Biochemist: How does a small protein grip a patch of helices where greasy side chains lie among charged and polar ones? That is the problem on this antibiotic biosynthesis monooxygenase from Acidobacteriota.

The target is MCKKDTTQLVCIAEFFALNGKEQELLAVLHSLMGPTHKEPGCLRYELNQDCDDPRRITFVEKWKDRDAFDQHCATSYIKNFFDHVRPTFVERFEVKLYWEVLS

The starting minibinder is MKYEFTEEDRRRLFEALRELRKMPPEEARKKGLEVLKSIQIGDNGEAEYALVYAVLSARFISEEEAEKRIDYVAKVAEKQ

The predicted pose of the binder on its target:
Amino acid sequence: MCKKDTTQLVCIAEFFALNGKEQELLAVLHSLMGPTHKEPGCLRYELNQDCDDPRRITFVEKWKDRDAFDQHCATSYIKNFFDHVRPTFVERFEVKLYWEVLS
Amino acid sequence: MKYEFTEEDRRRLFEALRELRKMPPEEARKKGLEVLKSIQIGDNGEAEYALVYAVLSARFISEEEAEKRIDYVAKVAEKQ
Repeated sequence: MCKKDTTQLVCIAEFFALNGKEQELLAVLHSLMGPTHKEPGCLRYELNQDCDDPRRITFVEKWKDRDAFDQHCATSYIKNFFDHVRPTFVERFEVKLYWEVLS
Repeated sequence: MKYEFTEEDRRRLFEALRELRKMPPEEARKKGLEVLKSIQIGDNGEAEYALVYAVLSARFISEEEAEKRIDYVAKVAEKQ
């Protein structure tokens, strides 16, 4: 049975900070949590730093459905982050989407 | 009560970013955090994001770009 039709979406957004800019990137990513938690479709938005590599900083996210995630990506502050902040502080990033298999 | 990002706040922020741009990296980071603590723009998460971004990017952008980022702070603060 395919779980593609489940309503909840998990996103793992991994950012690898430019060397020496880990604390700045962490602070800016942390500041996205406030406005994001106020979005109606945001079920989880947790910021994490890798235990071994301080440059690796990850959001673990859960969204009500795909539309909620798309709306998040369309907000002014997320667009602003990717257009302006990312080039300043991020060496590389990866955003992966998952259907929640069991909930 | 509604808090607004005043013209005085704007001028103060611009001067602070100018000083940050002149500092060595570690000093600029420490001072930047102090500047962030000194500016409170109410319960407006987007404005807080914009302010954090403006301050932490100051060493990496031109004065013209810094002014644009301060304009962005003012714009999002006005939206509440």

Structural biologist: Its third helix lies across the patch, with Y49, V52, Y53, L56 and F60 against the target. Every structure and binding outcome here is a computational estimate, with no measurement behind it.

Biochemist: Each trial mutates the best binder so far, the baseline. Does binding get worse or better with D43→S?

Structural biologist: Worse, most likely. The binder's loop residue D43 forms a salt bridge with target K38. Serine lacks the charge, which may be why no reliable complex emerges. The baseline stays.

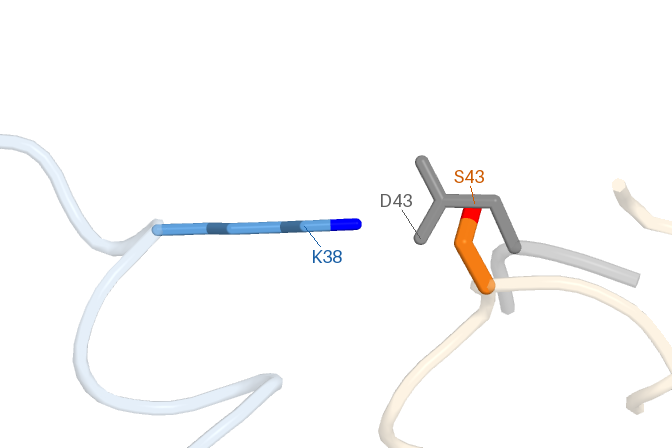
D43→S laid onto the earlier pose near target K38, with the old side chain gray, the new one orange and target residues blue. Here and below, any dashes link polar atoms that lie close in one sampled model; the description keeps to bonds found in a majority of the models.

Biochemist: Would Y72→K hurt binding?

Structural biologist: Yes, it's predicted to hurt. Y72, in the fourth helix, rests against target N80. A flexible, charged lysine may be a poor substitute for that ring, but its placement is uncertain. We keep tyrosine.

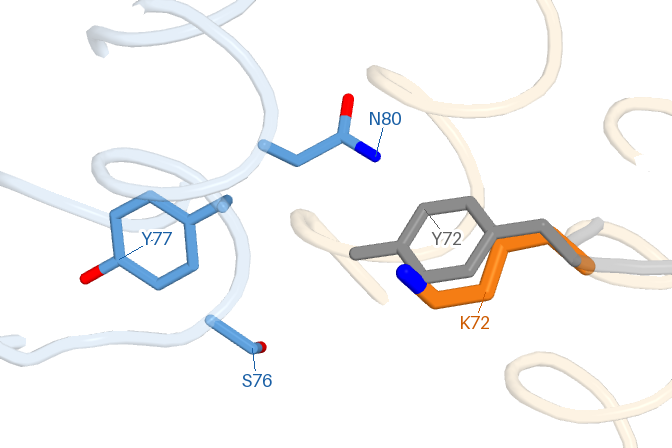
Y72→K laid onto the earlier pose near target S76, Y77 and N80.

Biochemist: Suppose G45→L and E46→M are present. Is it a poorer binder?

Structural biologist: Yes, predicted poorer, with no dependable pose. Loop residue G45 grazes target S31 and P35, while E46 hydrogen-bonds to target S76 and leans on Y77. Leucine could crowd the loop, or methionine could forfeit the bond. Neither is kept.

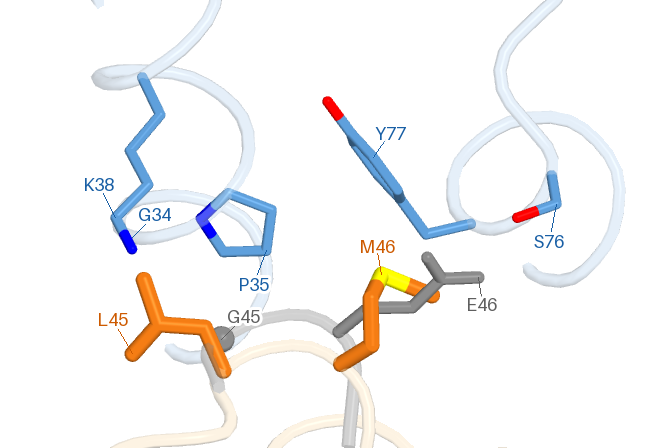
G45→L and E46→M near target P35, K38, S76 and Y77.

Biochemist: Worse or better with D43→E and Y53→R?

Structural biologist: Most likely worse, so both are dropped. Glutamate keeps the charge facing target K38 but lengthens the reach. Arginine replaces a ring that lies on target H84 and V85 and hydrogen-bonds to the H84 backbone. Without a credible pose, I can't divide the blame.

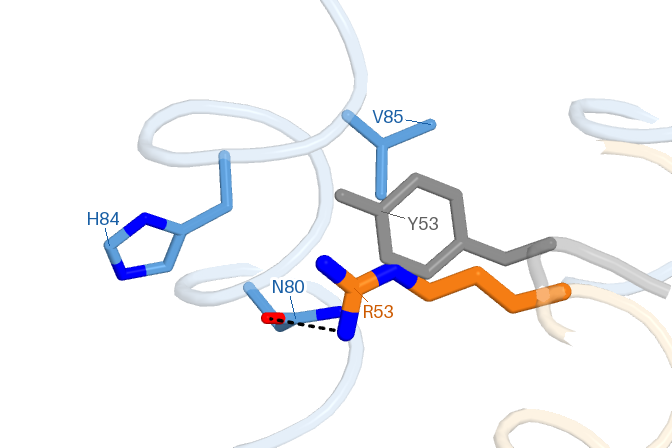
Y53→R near target N80, H84 and V85.

Biochemist: Would E46→M, Y49→N and Y53→L hurt?

Structural biologist: Yes, they're expected to, and the baseline stands. Y49 nestles among target S31, L32, Y77, N80, F81 and V85, hydrogen-bonding to N80 and the F81 backbone. Shrinking both tyrosines while removing the E46 carboxylate probably strips away too much, though the docking is too uncertain to show it.

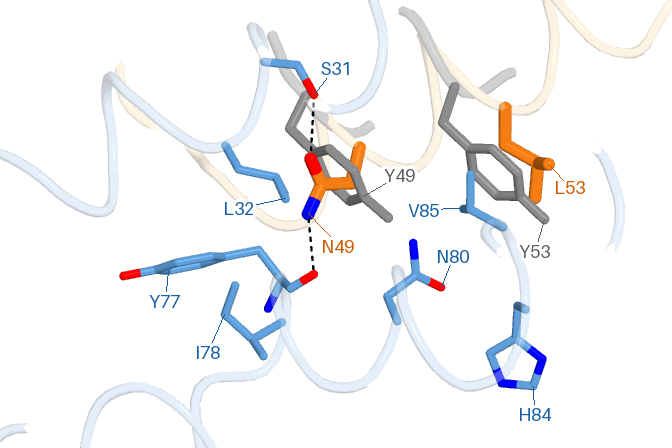
Y49→N and Y53→L near target L32, Y77, N80, H84 and V85.

Biochemist: Suppose we have D43→V, Y49→L and F60→R. A poorer binder?

Structural biologist: Yes, a poorer one by prediction, again without a trustworthy pose. Valine cannot pair with target K38, leucine lacks tyrosine's hydroxyl, and arginine puts positive charge where F60 meets target K21, T88 and F89. Any could matter, and none carries forward.

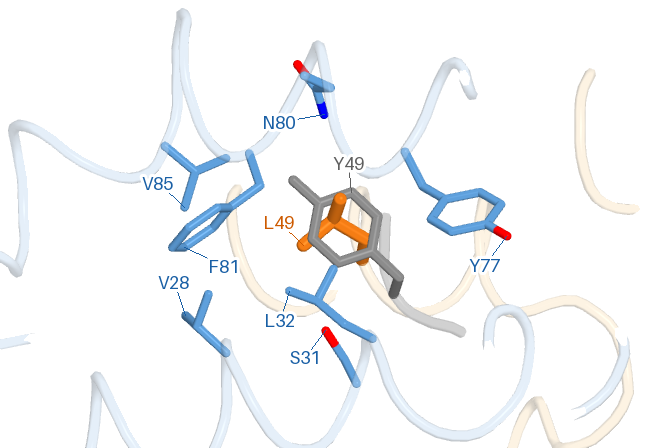
Y49→L near target S31, L32, Y77, N80 and F81.

Biochemist: Does K79→R make binding worse or better?

Structural biologist: Better, most likely. The fourth-helix lysine only brushes target S76, whereas arginine hydrogen-bonds to it, plausibly helped by its longer reach. Binder L56 loses touch with target V28, but R79 enters the baseline.

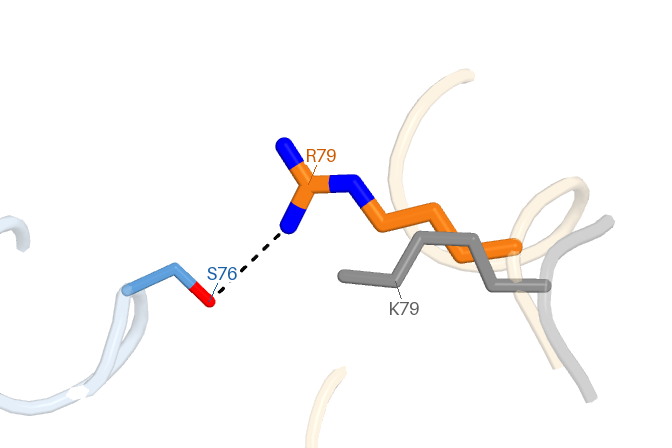
K79→R near target S76.

Biochemist: Would Y72→F hurt?

Structural biologist: Yes, it's predicted to hurt badly, leaving no convincing pose. Only the hydroxyl is removed, yet tyrosine's contact with target N80 is just packing, so the contacts don't explain the size of the loss. Y72 stays.

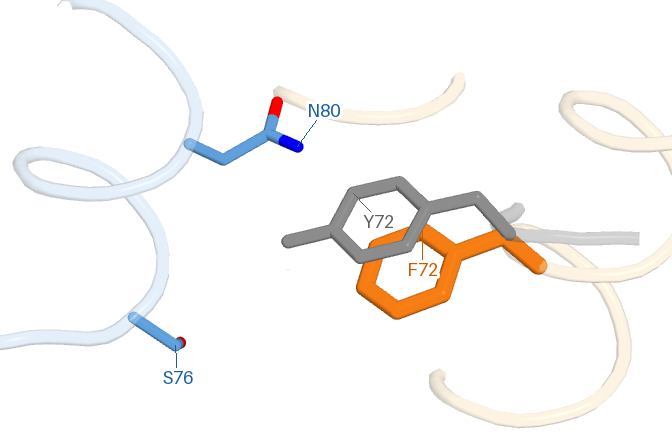
Y72→F near target S76 and N80.

Biochemist: Suppose L56→M is present. Is the binder poorer?

Structural biologist: No, it's predicted to be far better. Leucine here rests only on target E24, while methionine also reaches A27 and V28. Its longer, unbranched chain seems to fit along this small nonpolar patch. M56 joins the baseline.

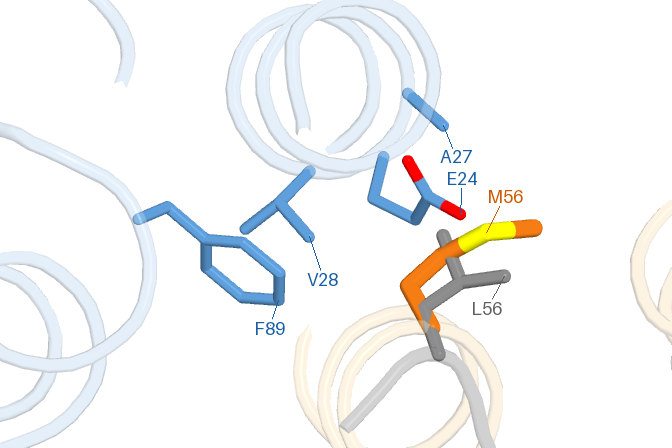
L56→M near target E24, A27 and V28.

Biochemist: Worse or better with R29→Y and K75→E?

Structural biologist: Most likely better, and both are kept. In the second helix, R29 hydrogen-bonds to target Q23 and the G20 backbone and forms a salt bridge with E24. Tyrosine gives those up and lies against Q23 and E24. Position 75 has no lasting target contact either way. The contacts offer no clear reason for the gain, and neither mutation can claim it alone.

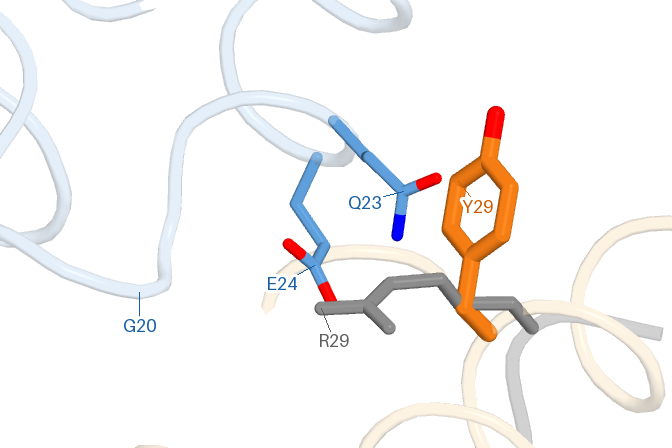
R29→Y near target G20, Q23 and E24.

Biochemist: Would V52→H hurt?

Structural biologist: Yes, severely, by prediction. Valine sits against target A27, V28 and S31, and histidine retains only S31. The larger, more polar ring probably cannot settle where a compact hydrophobic group fits. Valine remains.

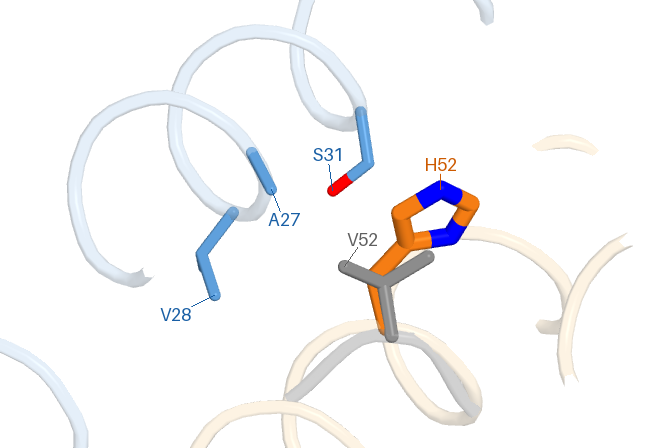
V52→H near target A27, V28 and S31.

Biochemist: Suppose F60→E is present. Poorer?

Structural biologist: No, modelled as about as good as before. Phenylalanine touches target K21, E24 and F89. Glutamate touches K21 and T88 and forms a salt bridge with K21, but binder R59 loses its own bridge to target E24. The changes may cancel, and F60 stays.

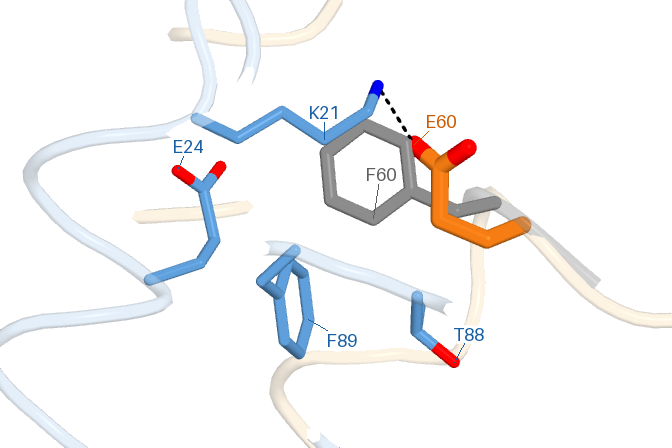
F60→E near target K21, E24, T88 and F89.

Biochemist: And with E48→Q alongside F60→E, worse or better?

Structural biologist: Most likely neither. E60 makes the same trade, and third-helix position 48 has no persistent target contact as either residue. Its charge appears to matter little here. The baseline is unchanged.

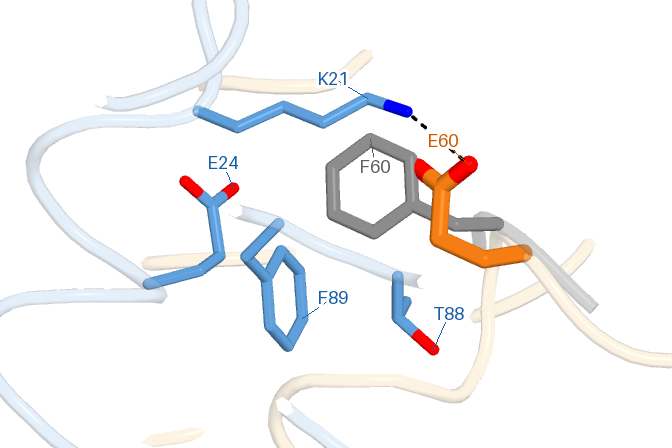
F60→E, in the variant with E48→Q, near target K21, E24, T88 and F89.

Biochemist: Would N44→G, Y53→W and A66→S hurt?

Structural biologist: No, they're predicted to help, and all enter the baseline. Tryptophan keeps tyrosine's packing on target H84 and V85 and adds N80. G44 skims target G34, P35 and K38, where asparagine has no steady contact, and position 66 makes none either way. Binder Y49 gains target S31 but loses V28 and V85. The broader ring may contribute, but the trial doesn't isolate it.

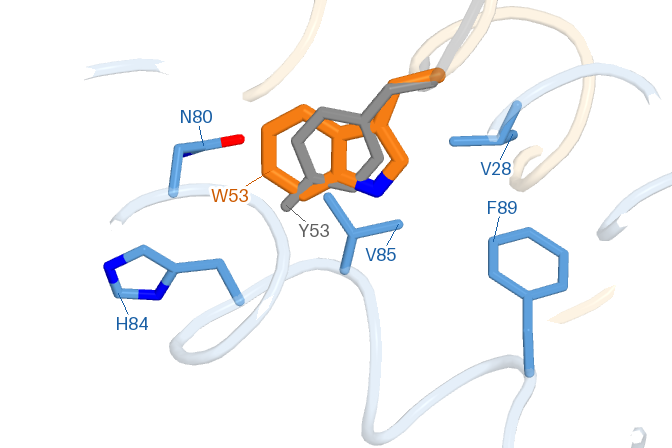
Y53→W near target N80, H84 and V85.

Biochemist: Suppose Y72→T is present. A poorer binder?

Structural biologist: Yes, expected to be poorer. Threonine has a hydroxyl but loses the contact with target N80, presumably because it is too short. With lysine and phenylalanine also faring worse, neither a ring nor a hydroxyl alone seems enough. We keep Y72.

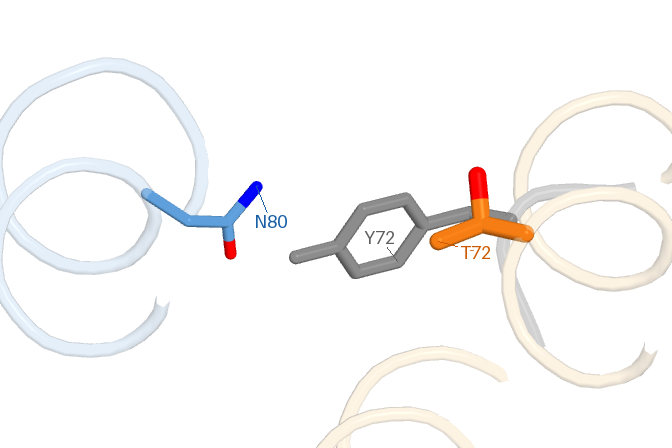
Y72→T near target N80.

Biochemist: Worse or better with Y29→H, G45→L and Y72→T?

Structural biologist: Much worse, most likely, with no reliable placement. Histidine shrinks the ring lying on target Q23 and E24, and leucine adds bulk where glycine skims target P35 and K38. Y72→T is unfavorable by itself, but the others' shares are unknown. All are discarded.

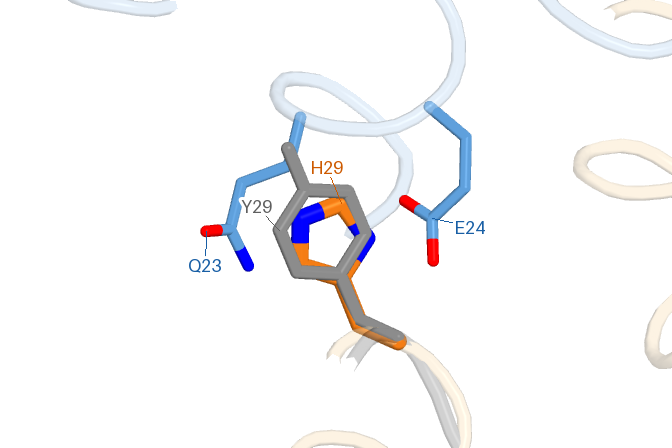
Y29→H laid onto the earlier pose near target Q23 and E24.

Biochemist: Would Y29→R, M56→A and F60→E hurt?

Structural biologist: Yes, they're predicted to hurt greatly, so the baseline holds. R29 regains its polar bonds to target G20, Q23 and E24. E60 pairs with target K21 but leaves E24 and F89. A56 keeps target E24 and loses A27 and V28, although binder Y49 picks up V28. Since F60→E is roughly neutral alone and L56→M helps so much, I suspect the alanine, without proof.

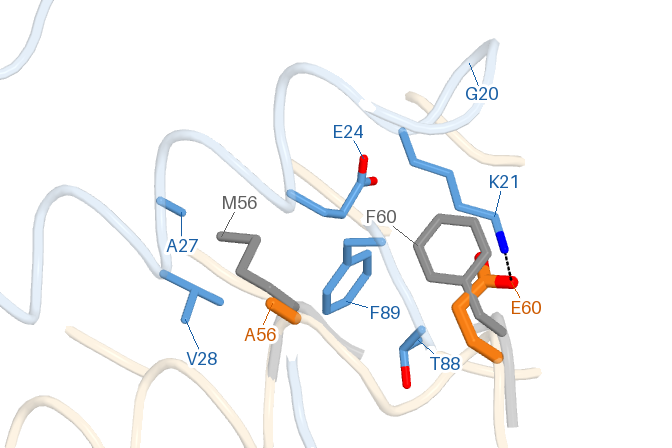
M56→A and F60→E near target K21, E24, A27, V28 and F89.

Biochemist: Suppose I61→H is present. Is it poorer?

Structural biologist: No, about as good as before, by prediction. This loop isoleucine grazes target T88, and histidine hydrogen-bonds to it. A bond at the rim may gain little over one to water. I61 stays.

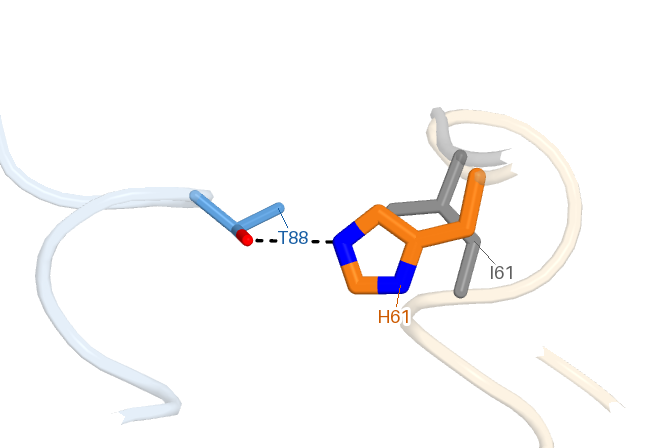
I61→H near target T88.

Biochemist: Which design is best overall?

Structural biologist: The one carrying R29→Y, N44→G, Y53→W, L56→M, A66→S, K75→E and K79→R. It is predicted to bind far better than the start, with a confidently modelled interface.

Its sequence is MKYEFTEEDRRRLFEALRELRKMPPEEAYKKGLEVLKSIQIGDGGEAEYALVWAVMSARFISEEESEKRIDYVAEVAERQ

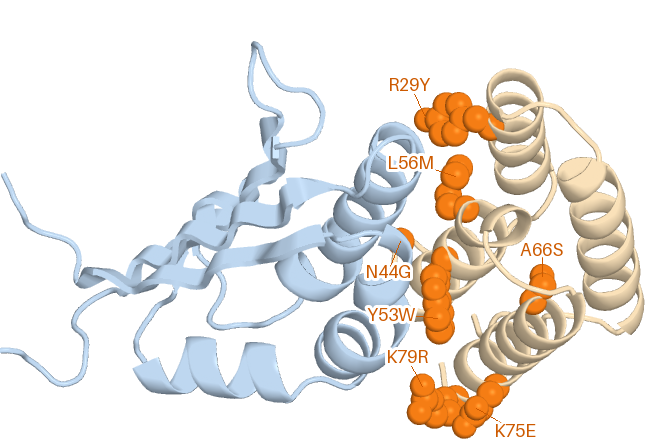
The final complex, with the target pale blue, the binder pale orange and side chains that differ from the start as orange spheres.

Biochemist: What does this target want from a binder?

Structural biologist: The predictions favor close packing along the third helix, especially a long, flexible methionine at 56 and a compact valine at 52 over target A27 and V28. Y49 lies against target L32 and Y77 while hydrogen-bonding to N80 and the F81 backbone, and W53 covers target N80, H84 and V85. Those aromatics change only in combined trials, so their individual worth is less certain.

Around that core, the predictions favor aspartate at 43 for target K38 and tyrosine at 72 for target N80. Arginine at 79 helps, though its bond to target S76 is not a steady feature of the final model. E46 bonds to that serine, and Y29 lies on target Q23 and E24. Positions 60 and 61 tolerate some polar replacements without gain.

The predictions argue against histidine at 52, serine at 43 and any tested replacement of Y72, and more tentatively against bulk at 45 or trimming the side chains at 49, 53 and 56.